# Reshaping a minibinder against a transcriptional repressor

The surface this binder covers is a patchwork of helix faces, loops and a little strand, where aromatic and aliphatic side chains lie among threonines, serines and charged groups. It belongs to a transcriptional repressor from a Cyclobacteriaceae bacterium. All structures and binding effects here are a prediction model's informed guesses, not measurements.

The target, possibly one domain of the full protein: MSELPSRVQELISTPTREEIFKMINSQQDGFTFLDVYTALKNKGINVSITSVQNLLKALSYRGYLKEYNLKKTKTPGRSTIHYKKQHHS

The 87-residue starting minibinder: DELEEEVEEEELEEEVKESLKEIIKNYPSFDEQLQYEIIYYVMEKVVPKLKEGAIFKLSLYDGGETLDISVERISKNQFRLRIRARR

The two are predicted to dock like this:
């Protein structure tokens, strides 16, 4: 956890992204975008929904996070994106 | 009686979900995926934990506007949903 791949480190280029990244790291696996967003708002950290969504997508593309879907409910084809942290060895 | 209460709670939660869907579709700055994620969060993380008389508030900022969402449990059998846009 203390060492980050350079491709991930590049994403944490602003104080705002650093705060979002810290919040992502504090989540238990299985978290959603709104778990992160609400936690940031509760700490008084003002960010846009796009800022949080973009970092989550970037981290997933770079392999830091894994996206997965939980189908639940009556809405066909609809799912909620969940995230878990990937451990690279 | 306990089984009947669980069925009534599930029916109430479904009514809340459908009402939330109807309200939130009026805010086109939210794409379908975001609308679904908001509905999921409210229904899975908020509604089951909301005690009578309690209110949950969430403010979503898109870079220009803030969307305020509130979910209040008025009584055992009633929720109140409000969604409001502000700048």
């Amino acid at each position: 956890m203390s060492e980050l791949p350079s491709r991930v480190q590049e994403l944490i280029s602003t104080p705002t992204r650093e705060e979002i990244f810290k919040m992502i790291n504090s989540q238990q696996d299985g978290f959603t975008f709104l778990d992160v967003y609400t936690a940031l708002k509760n700490k008084g950290i003002n960010v846009s929904i796009t800022s949080v969504q973009n970092l989550l997508k970037a981290l997933s593309y770079r392999g830091y996070l894994k996206e997965y879907n939980l189908k639940k409910t009556k809405t066909p084809g609809r799912s909620t994106i969940h995230y878990k942290k990937q451990h690279h060895s | 009686d306990e089984l009947e209460e669980e069925v009534e709670e599930e029916e109430l939660e479904e009514e809340v979900k459908e009402s939330l869907k109807e309200i939130i579709k009026n805010y086109p700055s939210f794409d379908e995926q975001l609308q679904y994620e908001i509905i999921y969060y409210v229904m899975e993380k908020v509604v089951p934990k909301l005690k009578e008389g309690a209110i949950f508030k969430l403010s979503l900022y898109d870079g220009g506007e803030t969307l305020d969402i509130s979910v209040e449990r008025i009584s055992k059998n009633q929720f109140r949903l409000r969604i409001r846009a502000r700048r």

On the binder's second helix, Gln33, Tyr36 and Tyr40 meet the target between Arg78 and His82, while Leu34, Ile38, Tyr41 and Lys45 face the target helix spanning Phe33 to Thr38. Binder residues 58 to 62, on the second strand and the loop after it, lie against target Tyr37, Thr38, Ser48 and Ile49. Each round mutates the current lead, the best design so far, beginning with this one.

1. Q: What happens on changing tyrosine 36 to phenylalanine in the second helix and leucine 60 to lysine in the second strand? A: The pair is predicted to impair binding severely. Tyr36 rests against target Arg78, and Leu60 against target Tyr37 and Ile49, but the variant has no reliable placement. A charge in that greasy patch is a plausible cause, though the lost hydroxyl may also matter.

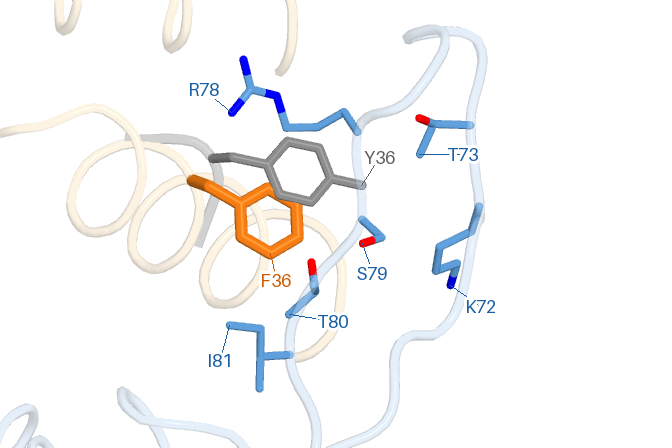
Tyrosine 36 to phenylalanine overlaid on the earlier pose, with the old side chain gray, the new one orange and target residues, including Arg78 and Thr80, blue. Each close-up shows one of several predicted models, with close polar atoms joined by dashes; only those that persist from model to model count as bonds in the text.

2. Q: How does glutamate 32 to tryptophan, in the second helix, fare? A: Predicted binding is greatly impaired. Glu32 has no steady target contact in the starting design, yet replacing its charge with a bulky ring leaves the binder's position uncertain. The contacts do not explain this.

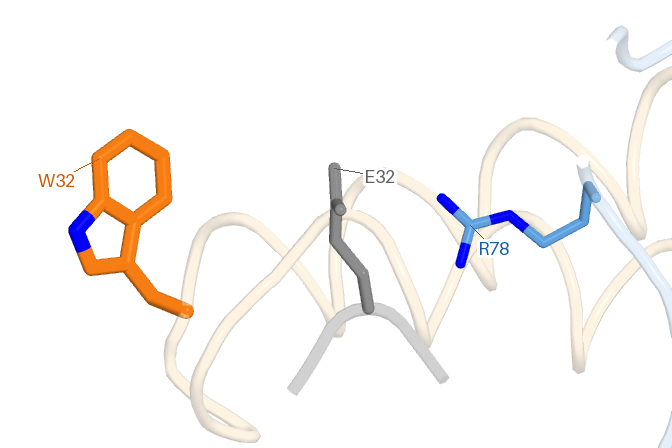
Glutamate 32 to tryptophan, overlaid on the earlier pose beside target Arg78.

3. Q: What about tyrosine 41 to lysine in the second helix, with tyrosine 61 to methionine in the second strand? A: Together they are predicted to impair binding sharply. Tyr41 covers target Leu34, Asp35 and Thr38 and hydrogen bonds to that threonine. Tyr61 touches target Ser48, and its backbone bonds to target Tyr37 and Ile49. No dependable complex emerges without these rings, and either loss could be responsible.

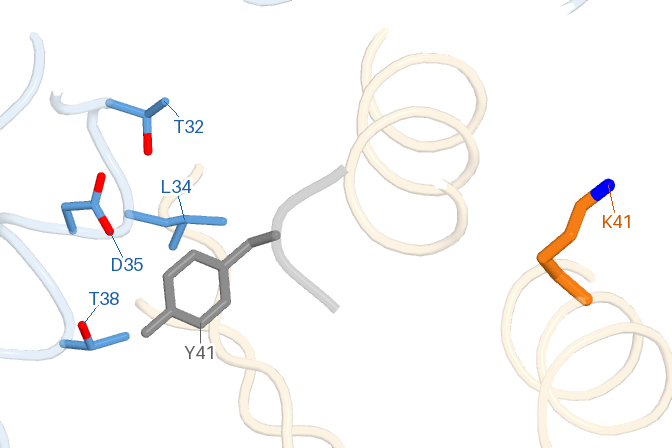
Tyrosine 41 to lysine, overlaid on the earlier pose near target Leu34, Asp35 and Thr38.

4. Q: What comes of glutamine 33 to tryptophan and tyrosine 36 to threonine, both in the second helix? A: The prediction is for heavily impaired binding. Gln33 hydrogen bonds to the backbone of target Ser79, and Tyr36 leans on target Arg78. The variant cannot be placed with confidence, perhaps because tryptophan fits poorly against this loop or threonine is too short to reach it.

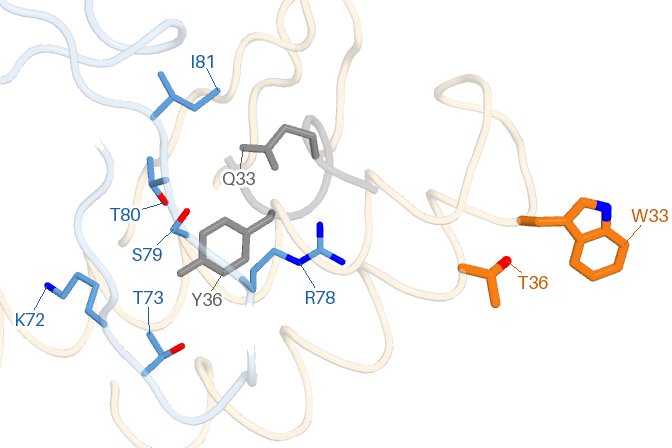
Glutamine 33 to tryptophan and tyrosine 36 to threonine, overlaid on the earlier pose by target Arg78 and Ser79.

5. Q: And tyrosine 41 to phenylalanine with lysine 45 to arginine, further along that helix? A: These are predicted to improve binding, and both enter the current lead. Phe41 gives up the hydrogen bond to target Thr38 and the contact with Asp35, but still covers target Leu34 and Thr38. Arg45 keeps the salt bridge to target Asp35, lies against that residue and adds a hydrogen bond to the target's Gly30 backbone. Arginine's broad charged tip may supply the gain, though neither mutation is tested alone.

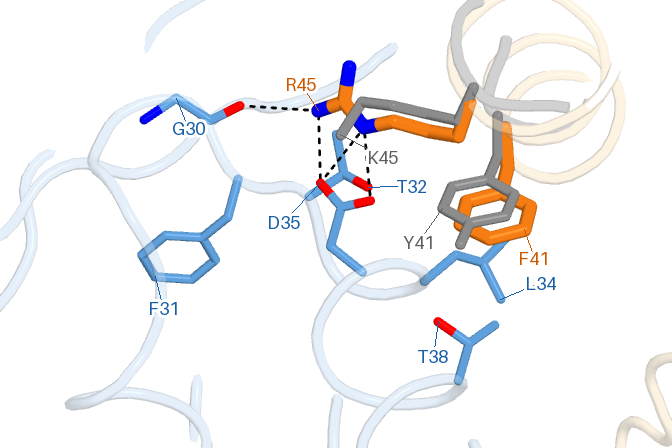
Tyrosine 41 to phenylalanine and lysine 45 to arginine, with target Gly30, Leu34, Asp35 and Thr38.

6. Q: How do glutamate 37 to isoleucine and phenylalanine 41 to leucine, in the same helix, perform? A: They are predicted to impair binding greatly. In the current lead, Glu37 touches target Phe33 and Thr80, and Phe41 covers target Leu34 and Thr38. The variant finds no convincing position. Leucine may be a poor substitute for a flat ring, or branched, nonpolar isoleucine may sit badly beside Thr80.

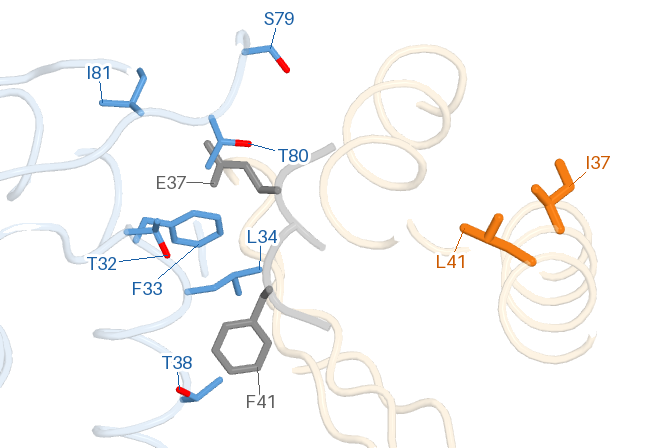
Glutamate 37 to isoleucine and phenylalanine 41 to leucine, overlaid on the earlier pose near target Phe33, Leu34, Thr38 and Thr80.

7. Q: What follows from leucine 34 to tryptophan and glutamate 37 to tyrosine in the binder's second helix? A: Impaired binding is predicted. Trp34 keeps leucine's contact with target Phe33 and also reaches Ile49. However, binder Tyr37 holds target Thr80 without Phe33, and binder Tyr40 loses a contact with target Thr32. Large rings one turn apart may shift how the helix sits.

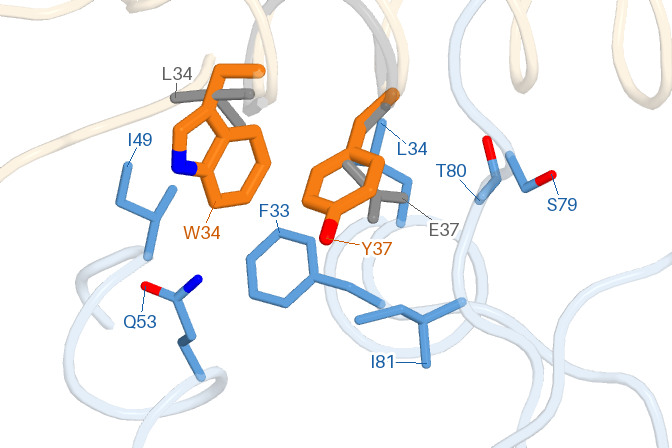
Leucine 34 to tryptophan and glutamate 37 to tyrosine, with target Phe33, Ile49 and Thr80.

8. Q: What about glutamate 37 to glycine in that helix, plus serine 59 to glutamate in the second strand? A: Predicted binding is essentially unchanged, and neither is kept. Gly37 only grazes the target, and binder Arg45 stops lying against target Asp35. Glu59 retains the backbone hydrogen bond to target Tyr37 and adds a salt bridge to target Lys41, so gains and losses may cancel.

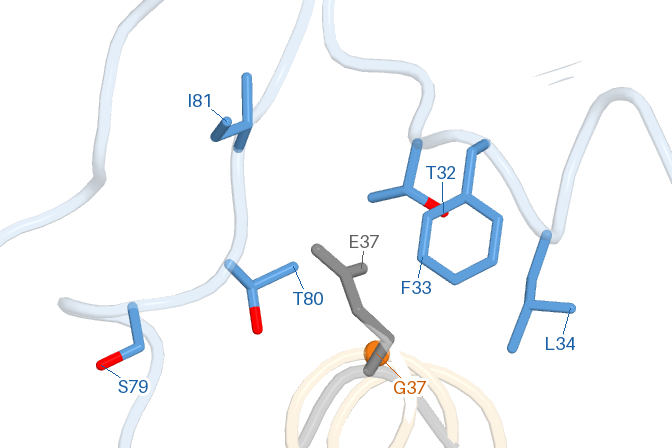
Glutamate 37 to glycine, with target Phe33, Leu34 and Thr80.

9. Q: How does lysine 17 to arginine, in the first helix, fare? A: It leaves predicted binding about level, so the current lead stands. Both side chains merely brush the target around Lys74 and Thr75, probably too lightly for an exchange of positive groups to matter.

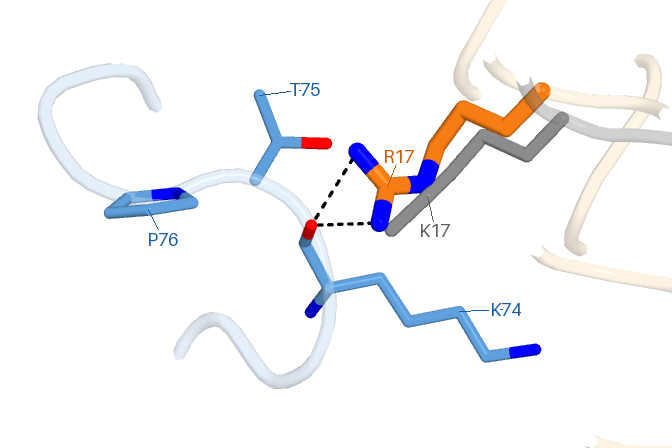
Lysine 17 to arginine, with target Lys74, Thr75 and Pro76.

10. Q: What happens with arginine 45 to lysine in the second helix and leucine 60 to isoleucine in the second strand? A: The combination is predicted to impair binding severely. Arg45 engages target Gly30 and Asp35, and Leu60 fits against target Tyr37 and Ile49, whereas the variant has no trustworthy placement. Since the starting design docks with Lys45, suspicion falls more on isoleucine, which branches closer to the backbone than leucine does.

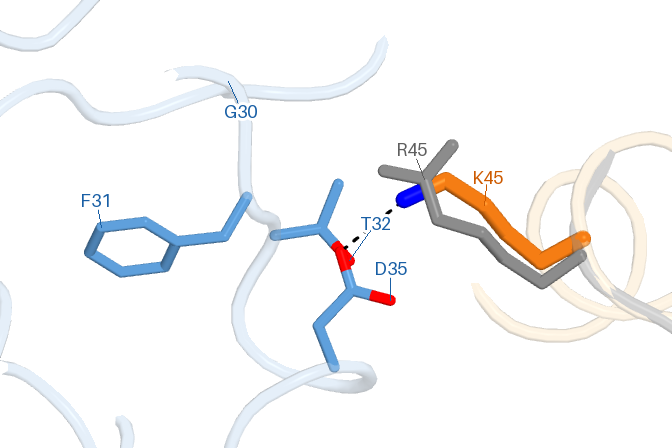
Arginine 45 to lysine, with target Gly30 and Asp35.

11. Q: What of glutamate 37 to serine in the second helix, with aspartate 62 to glutamine in the loop after the second strand? A: This pair is predicted to impair binding. Ser37 still meets target Phe33 but loses Thr80, while position 62 only skims the target before and after. The missing threonine contact may contribute, as may the removal of negative charge.

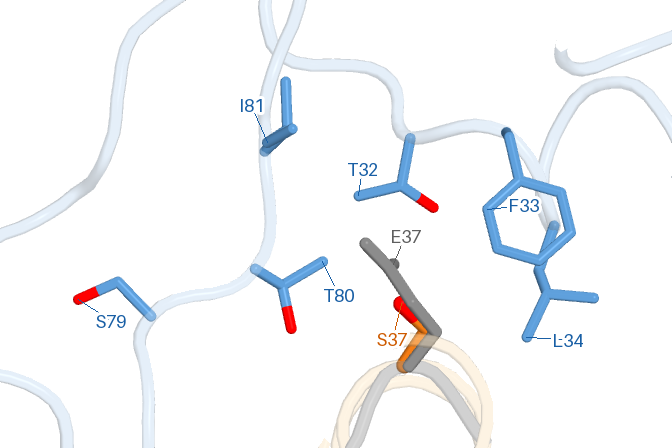
Glutamate 37 to serine, with target Phe33 and Thr80.

12. Q: And glutamate 37 to aspartate, at the same helix position? A: This mutation is predicted to improve binding greatly, and it joins the current lead. Asp37 stays against target Phe33 and now hydrogen bonds to Thr80, although binder Tyr40 loses its contact with target Thr32. The charge is the same and the side chain one carbon shorter, which likely positions the carboxylate better for the threonine.

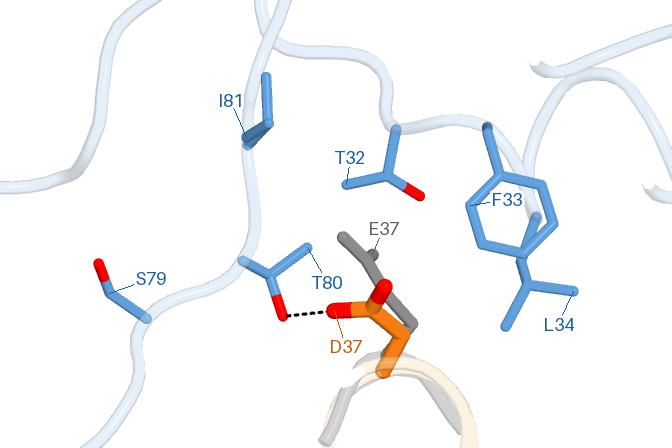
Glutamate 37 to aspartate, with target Thr32, Phe33 and Thr80.

13. Q: How do tyrosine 40 to methionine and arginine 45 to lysine, both in the second helix, turn out? A: Predicted binding is impaired. Tyr40 lies against target Thr80 and His82 and hydrogen bonds to the histidine, whereas Met40 hardly reaches Thr80. Lys45 preserves the salt bridge to target Asp35 but not the bond to Gly30. Binder Asp37 gains packing against Thr80 as Tyr36 loses it. Both mutations remove hydrogen bonding, so both may contribute.

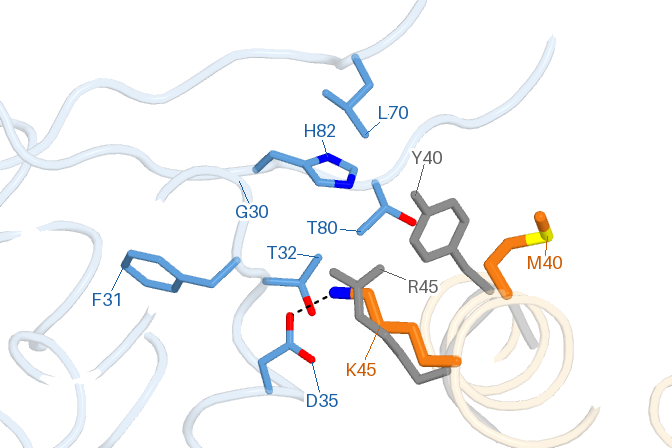
Tyrosine 40 to methionine and arginine 45 to lysine, with target Gly30, Asp35, Thr80 and His82.

14. Q: What comes of glutamate 32 to leucine in the second helix and leucine 60 to glutamate in the second strand? A: They are predicted to impair binding drastically, with no credible bound arrangement. In the current lead, Glu32 forms a salt bridge with target Arg78, which leucine cannot make. Glutamate at 60 would also bring a charge against target Tyr37 and Ile49, where shedding its water is probably costly.

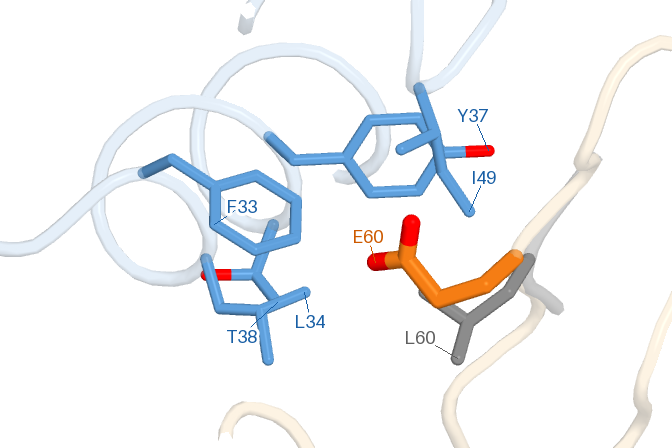
Leucine 60 to glutamate, overlaid on the earlier pose near target Tyr37 and Ile49.

15. Q: What about glutamine 33 to glutamate and tyrosine 40 to arginine, in the second helix? A: Strongly impaired binding is predicted. Glu33 loses the hydrogen bond to the target's Ser79 backbone, perhaps because a carboxylate cannot donate one as an amide can. Arg40 touches target Thr80 and bonds to Thr73 but abandons His82. Binder Glu32 also loses its salt bridge to target Arg78, and binder Tyr36 its contact with Thr80.

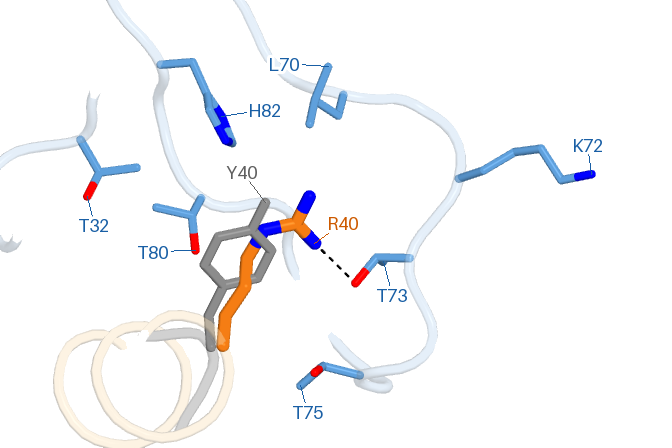
Tyrosine 40 to arginine, with target Thr73, Thr80 and His82.

16. Q: How do leucine 34 to glutamate in the binder's second helix and tyrosine 61 to tryptophan in its second strand fare? A: Little change in binding is predicted, and the current lead stays. Glu34 lets go of target Phe33, but Trp61 preserves tyrosine's contacts, backbone bonds included, and extends to target Val47. Binder Phe30 and Ile38 gain contact with target Ile49 and Leu34 respectively, possibly offsetting the loss.

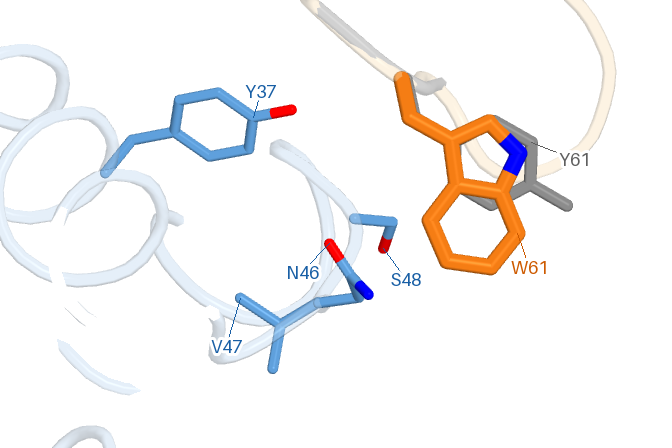
Tyrosine 61 to tryptophan, with target Tyr37, Val47 and Ser48.

17. Q: What follows from valine 42 to isoleucine in the second helix and phenylalanine 56 to tyrosine in the second strand? A: The pair is predicted to improve binding and is kept. Position 42 has no steady target contact either way, and Tyr56 only begins to brush target Thr38. Elsewhere, binder Leu34 and Asp62 gain contact with target Ile49, and binder Tyr40 with target Thr32. Binder Tyr36 leaves target Ser79 and Thr80, and binder Leu58 leaves target Tyr37. The slightly larger side chains may reseat the binder, but no direct contact explains the gain.

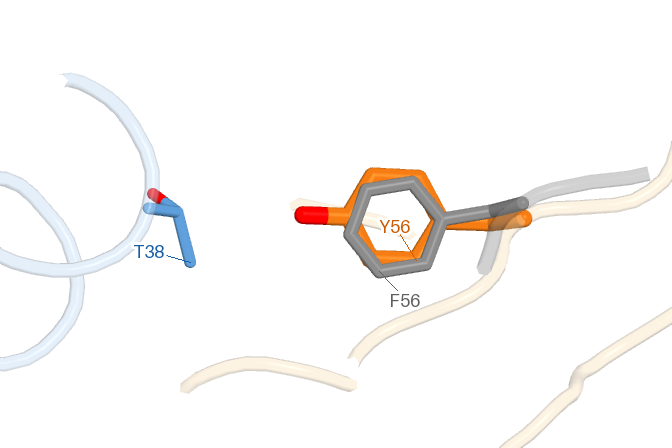
Phenylalanine 56 to tyrosine, with target Thr38.

The best design overall is: DELEEEVEEEELEEEVKESLKEIIKNYPSFDEQLQYDIIYFIMERVVPKLKEGAIYKLSLYDGGETLDISVERISKNQFRLRIRARR

It differs from the start by Asp37, Phe41, Ile42, Arg45 and Tyr56. Together these are predicted to improve binding greatly, and the interface is modelled with confidence.

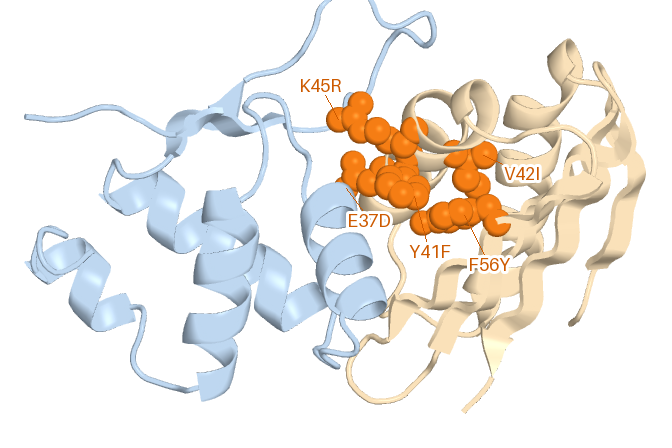
The whole final complex, with the target pale blue, the binder pale orange and the side chains that differ from the start as orange spheres.

So what does this target want? Along the binder's second helix, the predictions favor well-placed polar groups. The clearest case is aspartate at 37, beside target Phe33 and Thr80, the only improvement traced to a single mutation. The favored design also offers glutamate at 32 and tyrosine at 36 to target Arg78, glutamine at 33 to the target's Ser79 backbone, tyrosine at 40 to target His82, and arginine at 45 to target Asp35 and Gly30.

For the greasier surface, the predictions favor phenylalanine at 41 over target Leu34 and Thr38, and leucine at 60 among target Leu34, Tyr37 and Ile49. Binder positions 59 and 61 hydrogen bond through their backbones and appear to allow some variety, with either tyrosine or tryptophan at 61.

The predictions argue against a charge or isoleucine at 60, nonaromatic residues at 40 or 41, tryptophan or leucine at 32, bulky residues at 37 and replacing glutamine at 33. Most of these warnings come from paired mutations, so the blame for any one position remains an inference.